# Editing a nanobody against a DUF2493 domain-containing protein

This site on a DUF2493 domain-containing protein from Eubacteriales posed a mixed chemical problem. Greasy side chains sat beside charged ones and a strand with accessible backbone groups. Covering nonpolar surface generally pays, but each polar group stripped of water needs a new partner.

Target: MQKKRREKAVKLAIVGSRTMGEEFYELLEKNVPNGVTTILSGGAKGADSLARRVAQERKIPLEEILPNYKIFGKMAPIVRNREIVQKADLVLCLWDGASPGTRNVIALCMELNKPFQLLEPEL

Starting nanobody (VHH): QVQLQESGGGLVQPGGSLRLSCAASGSISSFNMMGWYRQAPGKQRELVAAIVGRSFLAYADSVKGRFTISRDNAKNTVYLQMNSLKPEDTAVYYCTAQRRGEIGTYWGQGTQVTVSS

Co-folded model of the target and the binder:
Amino acid sequence: MQKKRREKAVKLAIVGSRTMGEEFYELLEKNVPNGVTTILSGGAKGADSLARRVAQERKIPLEEILPNYKIFGKMAPIVRNREIVQKADLVLCLWDGASPGTRNVIALCMELNKPFQLLEPEL
Amino acid sequence: QVQLQESGGGLVQPGGSLRLSCAASGSISSFNMMGWYRQAPGKQRELVAAIVGRSFLAYADSVKGRFTISRDNAKNTVYLQMNSLKPEDTAVYYCTAQRRGEIGTYWGQGTQVTVSS
């Protein structure tokens, strides 16, 4: 009887600066690895909109994790970012080099030993 | 392929200082991240300090104000200046790096830091 390994689920979080418009789509898309089974994003503008387009174009399920302001108030984006990093197998960060939200995600990846890739295009 | 070589570890008394160095085999300007992690016996590896992207310096809360990360591009070397050392800083310190465009990270072999009277 042959052992059969279950197909591995691979969750890719795509996060990044709100300043990342459509001109960065090709840079983001070419760095999305093969074998991704779910894309996670924060549901915001910029890089999150590009994540939505990657999911649509590659036909990969998208899970948007939105801030819960009712429970966490002004801390909701920070709590949401931790949830994204915790759920992800790999985090792909598209960062303008300045935005504090994306900087927080990068710091979380390092704190939690989560593999990540940083894309910091020249603006 | 990147090679990372740590140096500067050793035995030091509480309150003392050490400077760790990490020499890279290639230009460190090609990295999105270089930094230091440490692991004490029986504990998980933890972030100490990192230089991320162009200008972000990250520090663990336990070392803020005592440790300073810096780089010298001409020498392809990253440094960790450790002041006011405490026994709880005792660990193997690992240099790490992530090259631009790559997913994985490179790790050095580690250098032992021991803070003991």
């Amino acid at each position: 009887m042959q052992k059969k390994r279950r197909e591995k689920a691979v969750k890719l979080a795509i996060v990044g600066s709100r300043t990342m418009g459509e001109e960065f789509y090709e840079l983001l898309e070419k760095n999305v690895p093969n074998g991704v089974t779910t894309i996670l994003s924060g549901g915001a503008k910029g890089a999150d909109s590009l994540a939505r387009r990657v999911a649509q174009e590659r036909k990969i399920p998208l899970e948007e994790i939105l801030p819960n302001y009712k429970i966490f108030g002004k801390m909701a984006p920070i709590v949401r970012n931790r949830e994204i990093v915790q759920k992800a197998d790999l985090v792909l960060c598209l960062w303008d080099g300045a935005s504090p939200g994306t900087r927080n995600v990068i710091a979380l990846c390092m704190e939690l030993n989560k593999p990540f890739q940083l894309l910091e295009p020249e603006l | 392929q990147v090679q990372l070589q740590e140096s500067g570890g050793g035995l030091v008394q509480p309150g003392g200082s050490l400077r760790l160095s990490c020499a890279a085999s290639g230009s460190i300007s090609s990295f999105n991240m270089m930094g230091w992690y440490r692991q004490a016996p029986g504990k998980q590896r933890e972030l100490v300090a990192a230089i991320v992207g162009r200008s972000f310096l990250a520090y663990a809360d336990s070392v803020k104000g005592r440790f300073t990360i810096s780089r010298d591009n001409a020498k392809n070397t990253v440094y960790l200046q450790m002041n006011s050392l405490k026994p709880e800083d005792t660990a193997v310190y690992y240099c790490t790096a992530q090259r631009r465009g790559e997913i994985g990270t490179y790790w050095g072999q580690g250098t032992q830091v021991t803070v003991s009277s």

Numbering runs sequentially along each chain, without an antibody scheme. All structures and binding outcomes here came from computation, not from measurements.

At the start, the binder's Leu47 and Val52 rested against target Met110, and its Phe56 against target Trp95 and Arg103. Binder Asn32 and Gln98 hydrogen-bonded to the backbone of target Leu118 and Phe116, respectively, while binder Arg54 formed a salt bridge with target Glu120. In each round, a script edited the binder's parent sequence, meaning the best design so far.

## Round 1: N32L/I103R

N32L/I103R produced a large predicted loss, so the parent sequence stayed. The variant could not be placed reliably, leaving only the old contacts as clues. Leucine could not reproduce binder Asn32's side-chain hydrogen bond to target Leu118, and arginine put a charge where binder Ile103 had touched target Leu90 and Gln117. Either could have hurt.

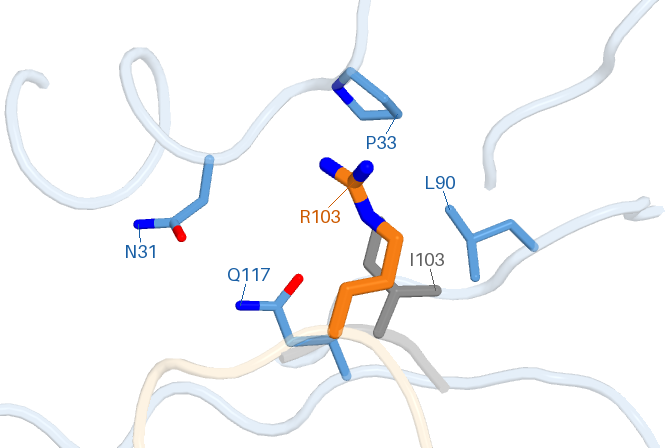
I103R near target Asn31, Leu90 and Gln117, with the old side chain gray, the new one orange and target residues blue. These views use one predicted model apiece and draw its polar contacts as dashes; the description keeps to bonds found in a majority of the models.

## Round 2: F56W/A58N

F56W/A58N gave a predicted gain and became the parent sequence. In CDR2, tryptophan kept phenylalanine's contacts with target Trp95 and Arg103 and extended to Ile106 and Ala107. Binder Asn58 settled against target Met110, which alanine had only grazed, as did binder Met33 and Ala50. Broader coverage of this helix plausibly outweighed binder Arg54's lost hydrogen bonds to target Glu120, though neither edit was tested alone.

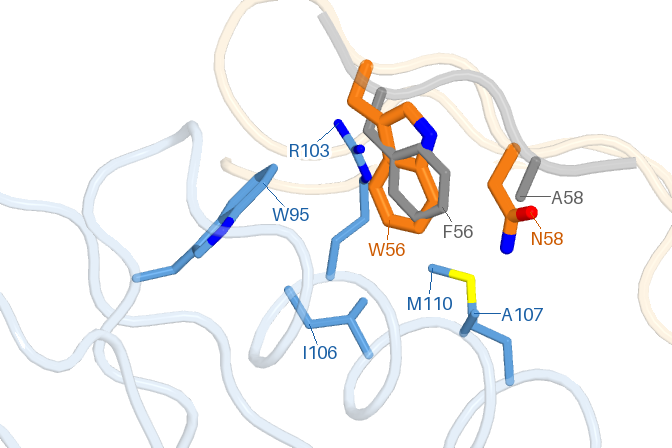
F56W/A58N beside target Trp95, Arg103, Ile106, Ala107 and Met110.

## Round 3: V52T/N58Q/R99I/G101Y

A large predicted loss followed V52T/N58Q/R99I/G101Y, which was dropped without a trustworthy binding geometry. Binder Val52 had lain against target Ile106 and Met110, so threonine's hydroxyl may have suited that greasy spot poorly. However, the binder's other Met110 contact at 58 and two lightly engaged CDR3 positions changed too, obscuring the cause.

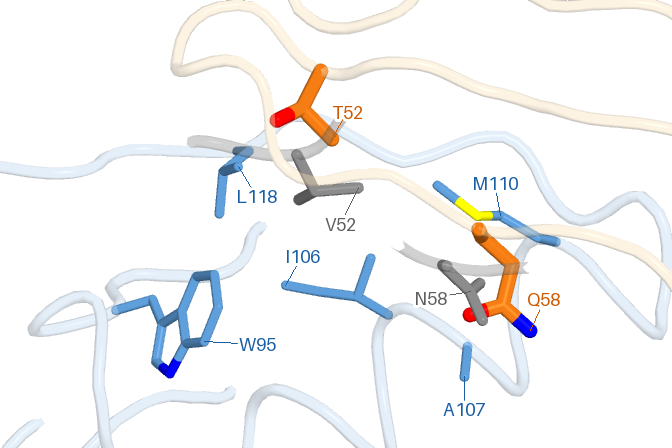
V52T/N58Q with target Trp95, Ile106, Ala107, Met110 and Leu118.

## Round 4: A50V/W56M

With A50V/W56M, the predicted loss was large, and the parent sequence stood. Both new side chains reached the same target residues as before, but binder Arg45 lost its backbone hydrogen bond to target Asn113, and binder Met33 left target Met110. Flexible methionine may have been a poor substitute for a broad, rigid ring, or valine may have crowded the helix.

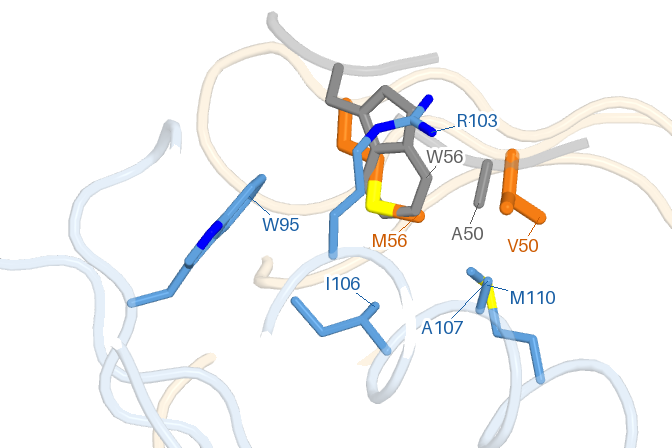
A50V/W56M near target Trp95, Arg103, Ile106, Ala107 and Met110.

## Round 5: G53R/N58S

G53R/N58S was discarded after a large predicted loss. Where glycine had made little contact, binder Arg53 reached target Trp95 and Gly97 and formed a salt bridge with Glu120. Meanwhile, binder positions 58 and 50 lost hold of target Met110. An exposed salt bridge competes with water, and this one may have been too weak to compensate.

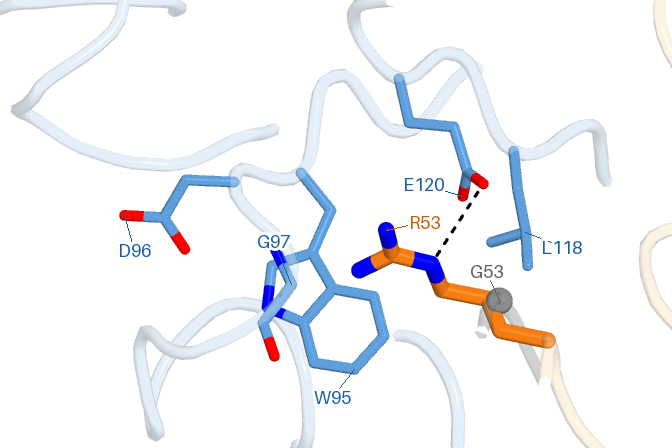
G53R among target Trp95, Asp96, Gly97 and Glu120.

## Round 6: N32L/Q98S

The pair N32L/Q98S brought a large predicted loss and was not kept. Binder Leu32 touched target Leu118 and Glu120 but gave up asparagine's hydrogen bond to the Leu118 backbone. Binder Ser98 had no lasting contact, whereas glutamine had bonded to the backbone of target Phe116. Added nonpolar contact apparently could not replace those polar links to the strand.

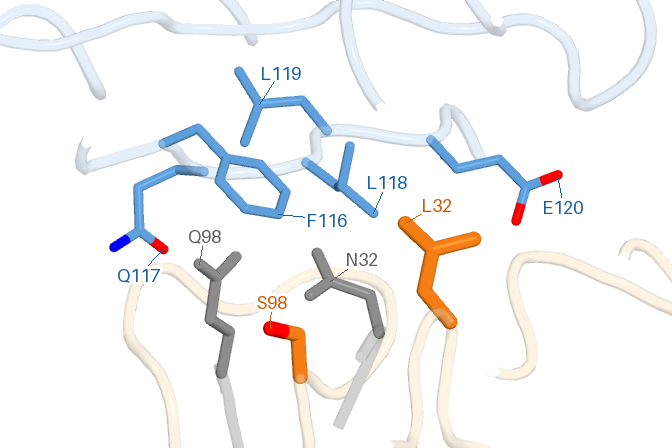
N32L/Q98S along target Phe116, Gln117, Leu118 and Glu120.

## Round 7: G53L/E102A

G53L/E102A yielded a predicted gain, and both edits were carried forward. Binder Leu53 made nonpolar contact with target Trp95 and Leu118, while Ala102 kept the backbone hydrogen bond that glutamate had made to target Gln117. Binder Ile103 gained contact with target Leu92 and a backbone hydrogen bond to target Asn31. The benefit could have come from leucine's burial, removal of the charge, or a better-seated CDR3.

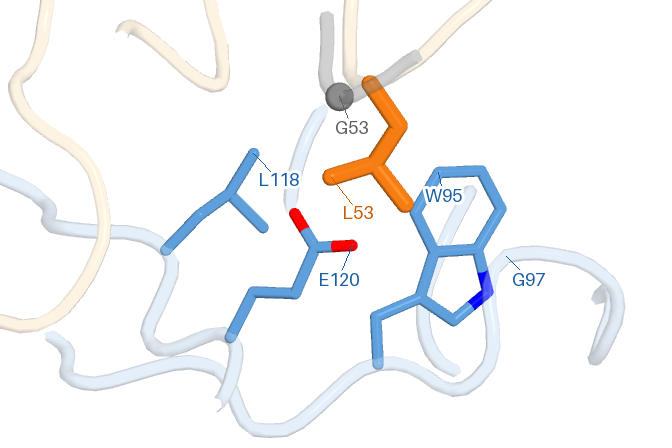
G53L beside target Trp95, Gly97, Leu118 and Glu120.

## Round 8: M33L/N58A/I103V/G104R

For M33L/N58A/I103V/G104R, the result was a large predicted loss, leaving the parent sequence unchanged. Binder Leu33 improved contact with target Met110 and Phe116, but Ala58 only brushed Met110. In CDR3, binder positions 103 and 104 lost their backbone hydrogen bonds to target Asn31 and Gln117, respectively, and binder Gln98 lost its bond to target Leu118. That loosening may have outweighed the new packing.

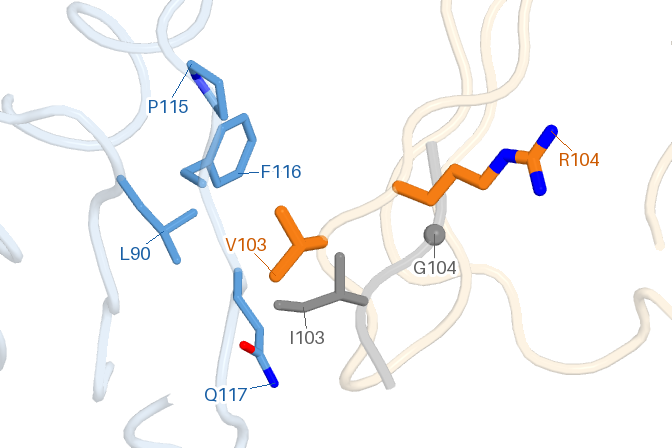
I103V/G104R near target Leu90, Phe116 and Gln117, with the old binder overlaid on the new pose.

## Round 9: L53M/N58V/R100V/I103N

L53M/N58V/R100V/I103N was set aside with a large predicted loss. Binder positions 53 and 58 kept their partners, so CDR3 seemed the likelier cause. Valine at 100 could not maintain arginine's salt bridge with target Glu120. Polar Asn103 in the binder gave up isoleucine's contacts with target Asn31 and Leu92, and neighboring backbone hydrogen bonds to target Gln117 disappeared.

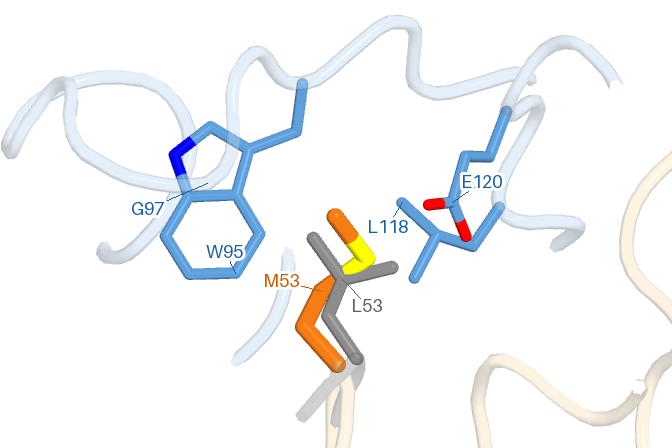
L53M with target Trp95, Gly97, Leu118 and Glu120.

## Round 10: L53F/Q98E

The edits L53F/Q98E led to a large predicted loss and went no further. Binder Phe53 touched more of the target than leucine had, adding Gly97 and Glu120. Binder Glu98, however, lost glutamine's hydrogen bonds to the backbone of target Phe116 and Leu118. Glutamate resembles glutamine in shape but is charged and normally cannot donate a side-chain hydrogen bond, which could explain the mismatch.

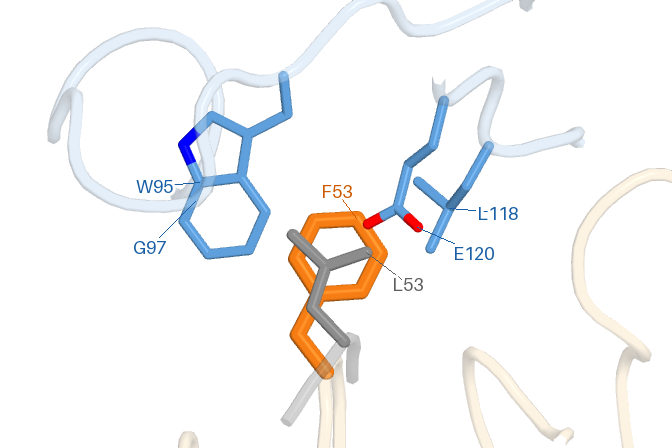
L53F near target Trp95, Gly97, Leu118 and Glu120.

## Round 11: M33D/V52Y/R99K/G101L

M33D/V52Y/R99K/G101L came out as a large predicted loss, with no dependable model of the complex, and was rejected. Binder positions 33 and 52 had sat near target Met110 and its nonpolar neighbors, where aspartate's charge or tyrosine's bulk might have been costly. The two CDR3 edits could not be ruled out.

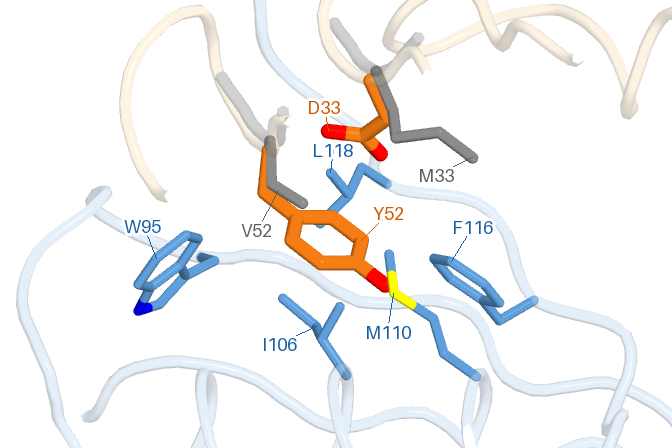
M33D/V52Y overlaid on the earlier design's pose, near target Trp95, Ile106, Met110, Phe116 and Leu118.

## Round 12: N32Y/Q98H/G101Y/A102Y

The parent sequence also outlasted N32Y/Q98H/G101Y/A102Y, a large predicted loss. Binder Tyr32 preserved the hydrogen bond to target Leu118, but His98 merely leaned on target Phe116, without glutamine's bonds to the strand. Neither CDR3 tyrosine found a stable partner, and binder position 102 lost its backbone bond to target Gln117. The bulky rings may have unseated the loop.

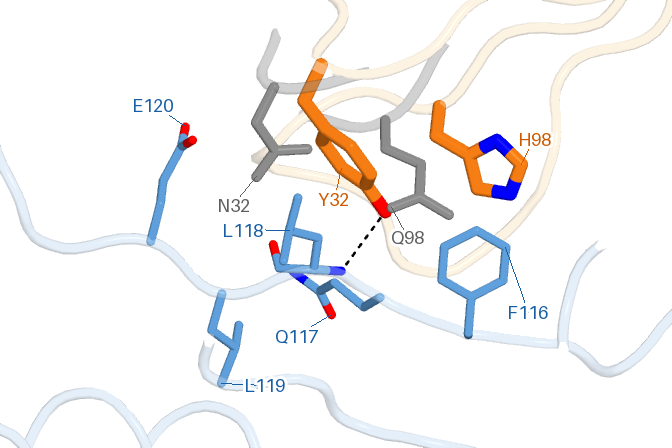
N32Y/Q98H along target Phe116, Gln117, Leu118 and Glu120.

## Round 13: Q98N/R100Y

Q98N/R100Y registered a large predicted loss and was not adopted. Binder Asn98, one methylene shorter than glutamine, still bonded to the backbone of target Phe116 but no longer to Leu118. Binder Tyr100 gave up arginine's salt bridge with target Glu120 and its hydrogen bond to the Pro121 backbone. Both reach and charge may have mattered.

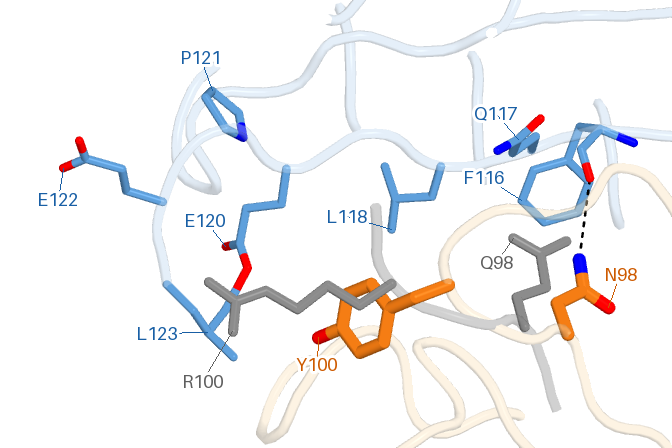
Q98N/R100Y with target Phe116, Leu118, Glu120 and Pro121.

## Round 14: N58G/G104P

After N58G/G104P, a large predicted loss left the parent sequence in place. No credible docked arrangement emerged. Glycine removed the binder side chain at 58 that had touched target Met110. Proline, which restricts the backbone and lacks an amide hydrogen, may have disrupted the bond between binder position 104 and target Gln117.

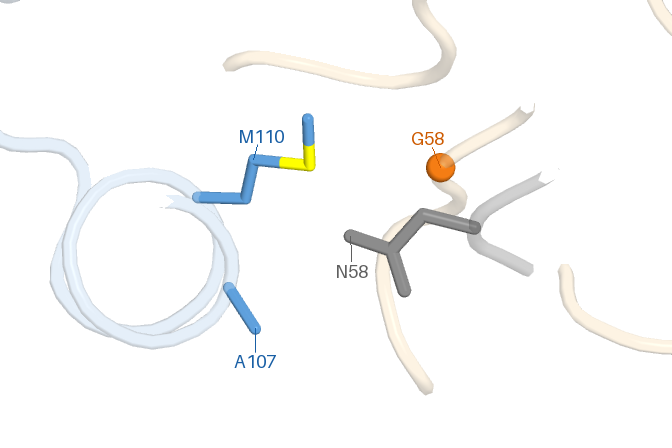
N58G beside target Ala107 and Met110.

## Round 15: L53I/N58S/G101S/G104R

L53I/N58S/G101S/G104R showed a large predicted loss and was abandoned. Binder Ile53 and Ser58 retained their predecessors' contacts, and Ser101 remained marginal. As in round 8, arginine at binder position 104 lost glycine's backbone hydrogen bond to target Gln117, and position 103 lost its bond to target Asn31. The repetition suggested that this stretch depended on glycine's small size or flexibility.

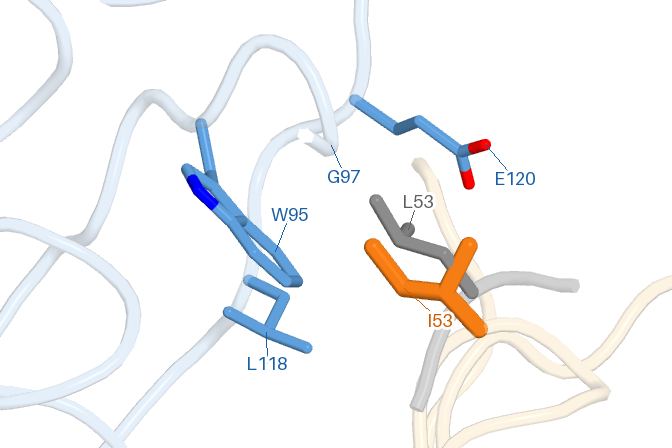
L53I near target Trp95, Gly97, Leu118 and Glu120.

## Round 16: V52M/N58R

V52M/N58R resulted in a large predicted loss, so neither edit survived. Locally the longer side chains added contact: binder Met52 reached target Ile106 and Met110, and binder Arg58 added target Ala107. Farther away, binder Arg100 lost its salt bridge with target Glu120, and binder Gly104 its bond to target Gln117. Extra bulk against the helix may have compromised CDR3's fit.

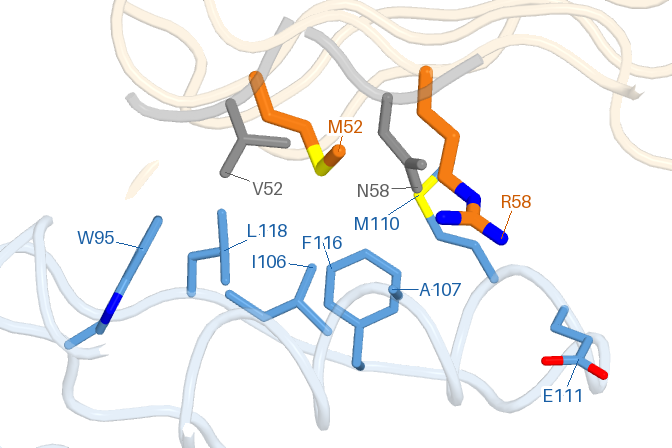
V52M/N58R facing target Ile106, Ala107, Met110 and Glu111.

## Round 17: N58P/R99G

Another large predicted loss came with N58P/R99G, which was dropped. The binder shifted, with Pro58 leaving target Met110 and Gly99 losing the backbone hydrogen bond to target Gln117. Binder Tyr37 picked up Met110, but established contacts with target Trp95, Asn113 and Leu118 broke. Both edits changed backbone preferences, so either could have driven the movement.

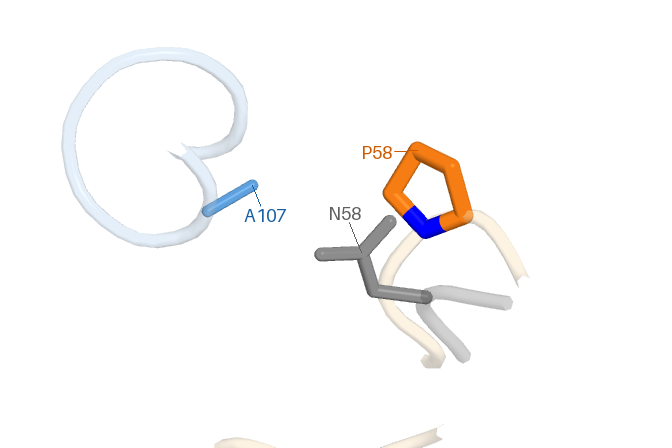
N58P near target Ala107, with the old binder superimposed on the new pose.

## Round 18: N32S/M33L/L53G/I103V

N32S/M33L/L53G/I103V delivered a predicted gain and became the parent sequence. Binder Ser32 kept the hydrogen bond to target Leu118 and added contact with Glu120, while binder Leu33 nestled against target Met110 and Phe116. Binder Val103 lost target Leu92 but held its backbone bond to target Asn31.

Restoring glycine at binder position 53 gave up contact with target Trp95, so round 7's leucine was dispensable here. M33L and I103V had also appeared in round 8, suggesting that the accompanying edits made the difference.

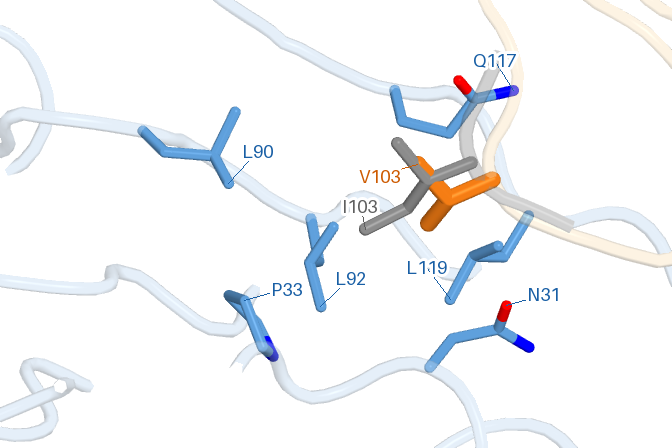
I103V among target Asn31, Leu90, Leu92 and Gln117.

## Round 19: S32A/G104D

S32A/G104D caused a predicted loss, milder than the earlier ones, and was not retained. Without serine's hydroxyl, binder Ala32 touched target Leu118 but no longer hydrogen-bonded to it. Binder Asp104 lost glycine's bond to target Gln117. The pose moved, and new backbone bonds from binder Gly101 to the strand apparently did not fully compensate.

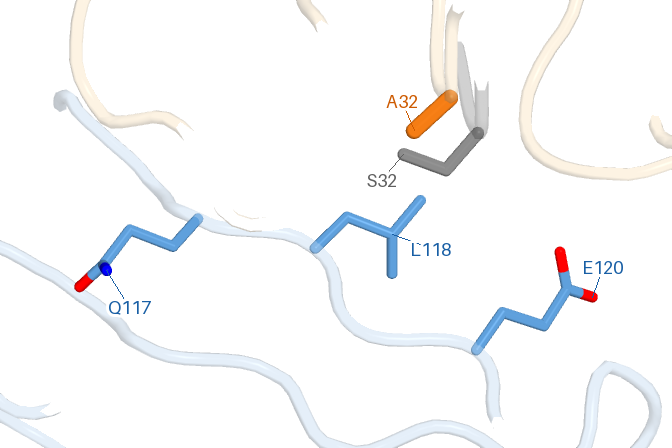
S32A beside target Gln117, Leu118 and Glu120.

## What this target wants from a binder

The best design came from round 18 and carried N32S/M33L/F56W/A58N/E102A/I103V. It had a confidently modelled interface and a large predicted gain over the start.

Final sequence: QVQLQESGGGLVQPGGSLRLSCAASGSISSFSLMGWYRQAPGKQRELVAAIVGRSWLNYADSVKGRFTISRDNAKNTVYLQMNSLKPEDTAVYYCTAQRRGAVGTYWGQGTQVTVSS

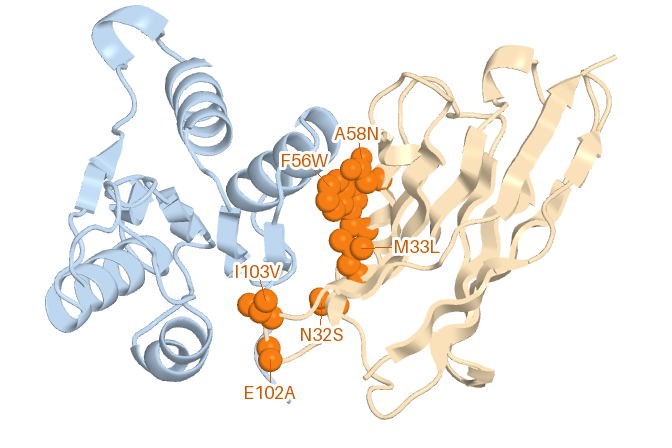
The whole final complex, with the target pale blue, the binder pale orange and side chains that differ from the start as orange spheres.

Because edits always came in groups, individual preferences remain inferences. Over target Trp95 and the helix bearing Arg103, Ile106, Ala107 and Met110, the predictions favor a broad aromatic residue, binder Trp56. Around target Met110 they favor small to medium nonpolar side chains (binder Leu33, Leu47, Ala50 and Val52), plus binder Asn58. Every variant that replaced that asparagine was a predicted loss, though its contacts did not explain why an amide would be preferred.

Along target Phe116 to Leu118, the predictions favor well-placed hydrogen bonds, from a small polar residue at binder position 32 and glutamine at 98. The backbones of binder Arg99 and Gly104 held target Gln117, while compact, nonpolar Val103 bonded through its backbone to target Asn31. At the margins, binder Arg100 paired with target Glu120, and framework Arg45 bonded to target Asn113.

The predictions argue against replacing binder Gln98 or Gly104, removing the hydrogen-bonding group at 32 or the charge at 100, and putting polar side chains at 103. They also discourage adding bulk for its own sake, since extra local contact often accompanied lost hydrogen bonds along the target's strand.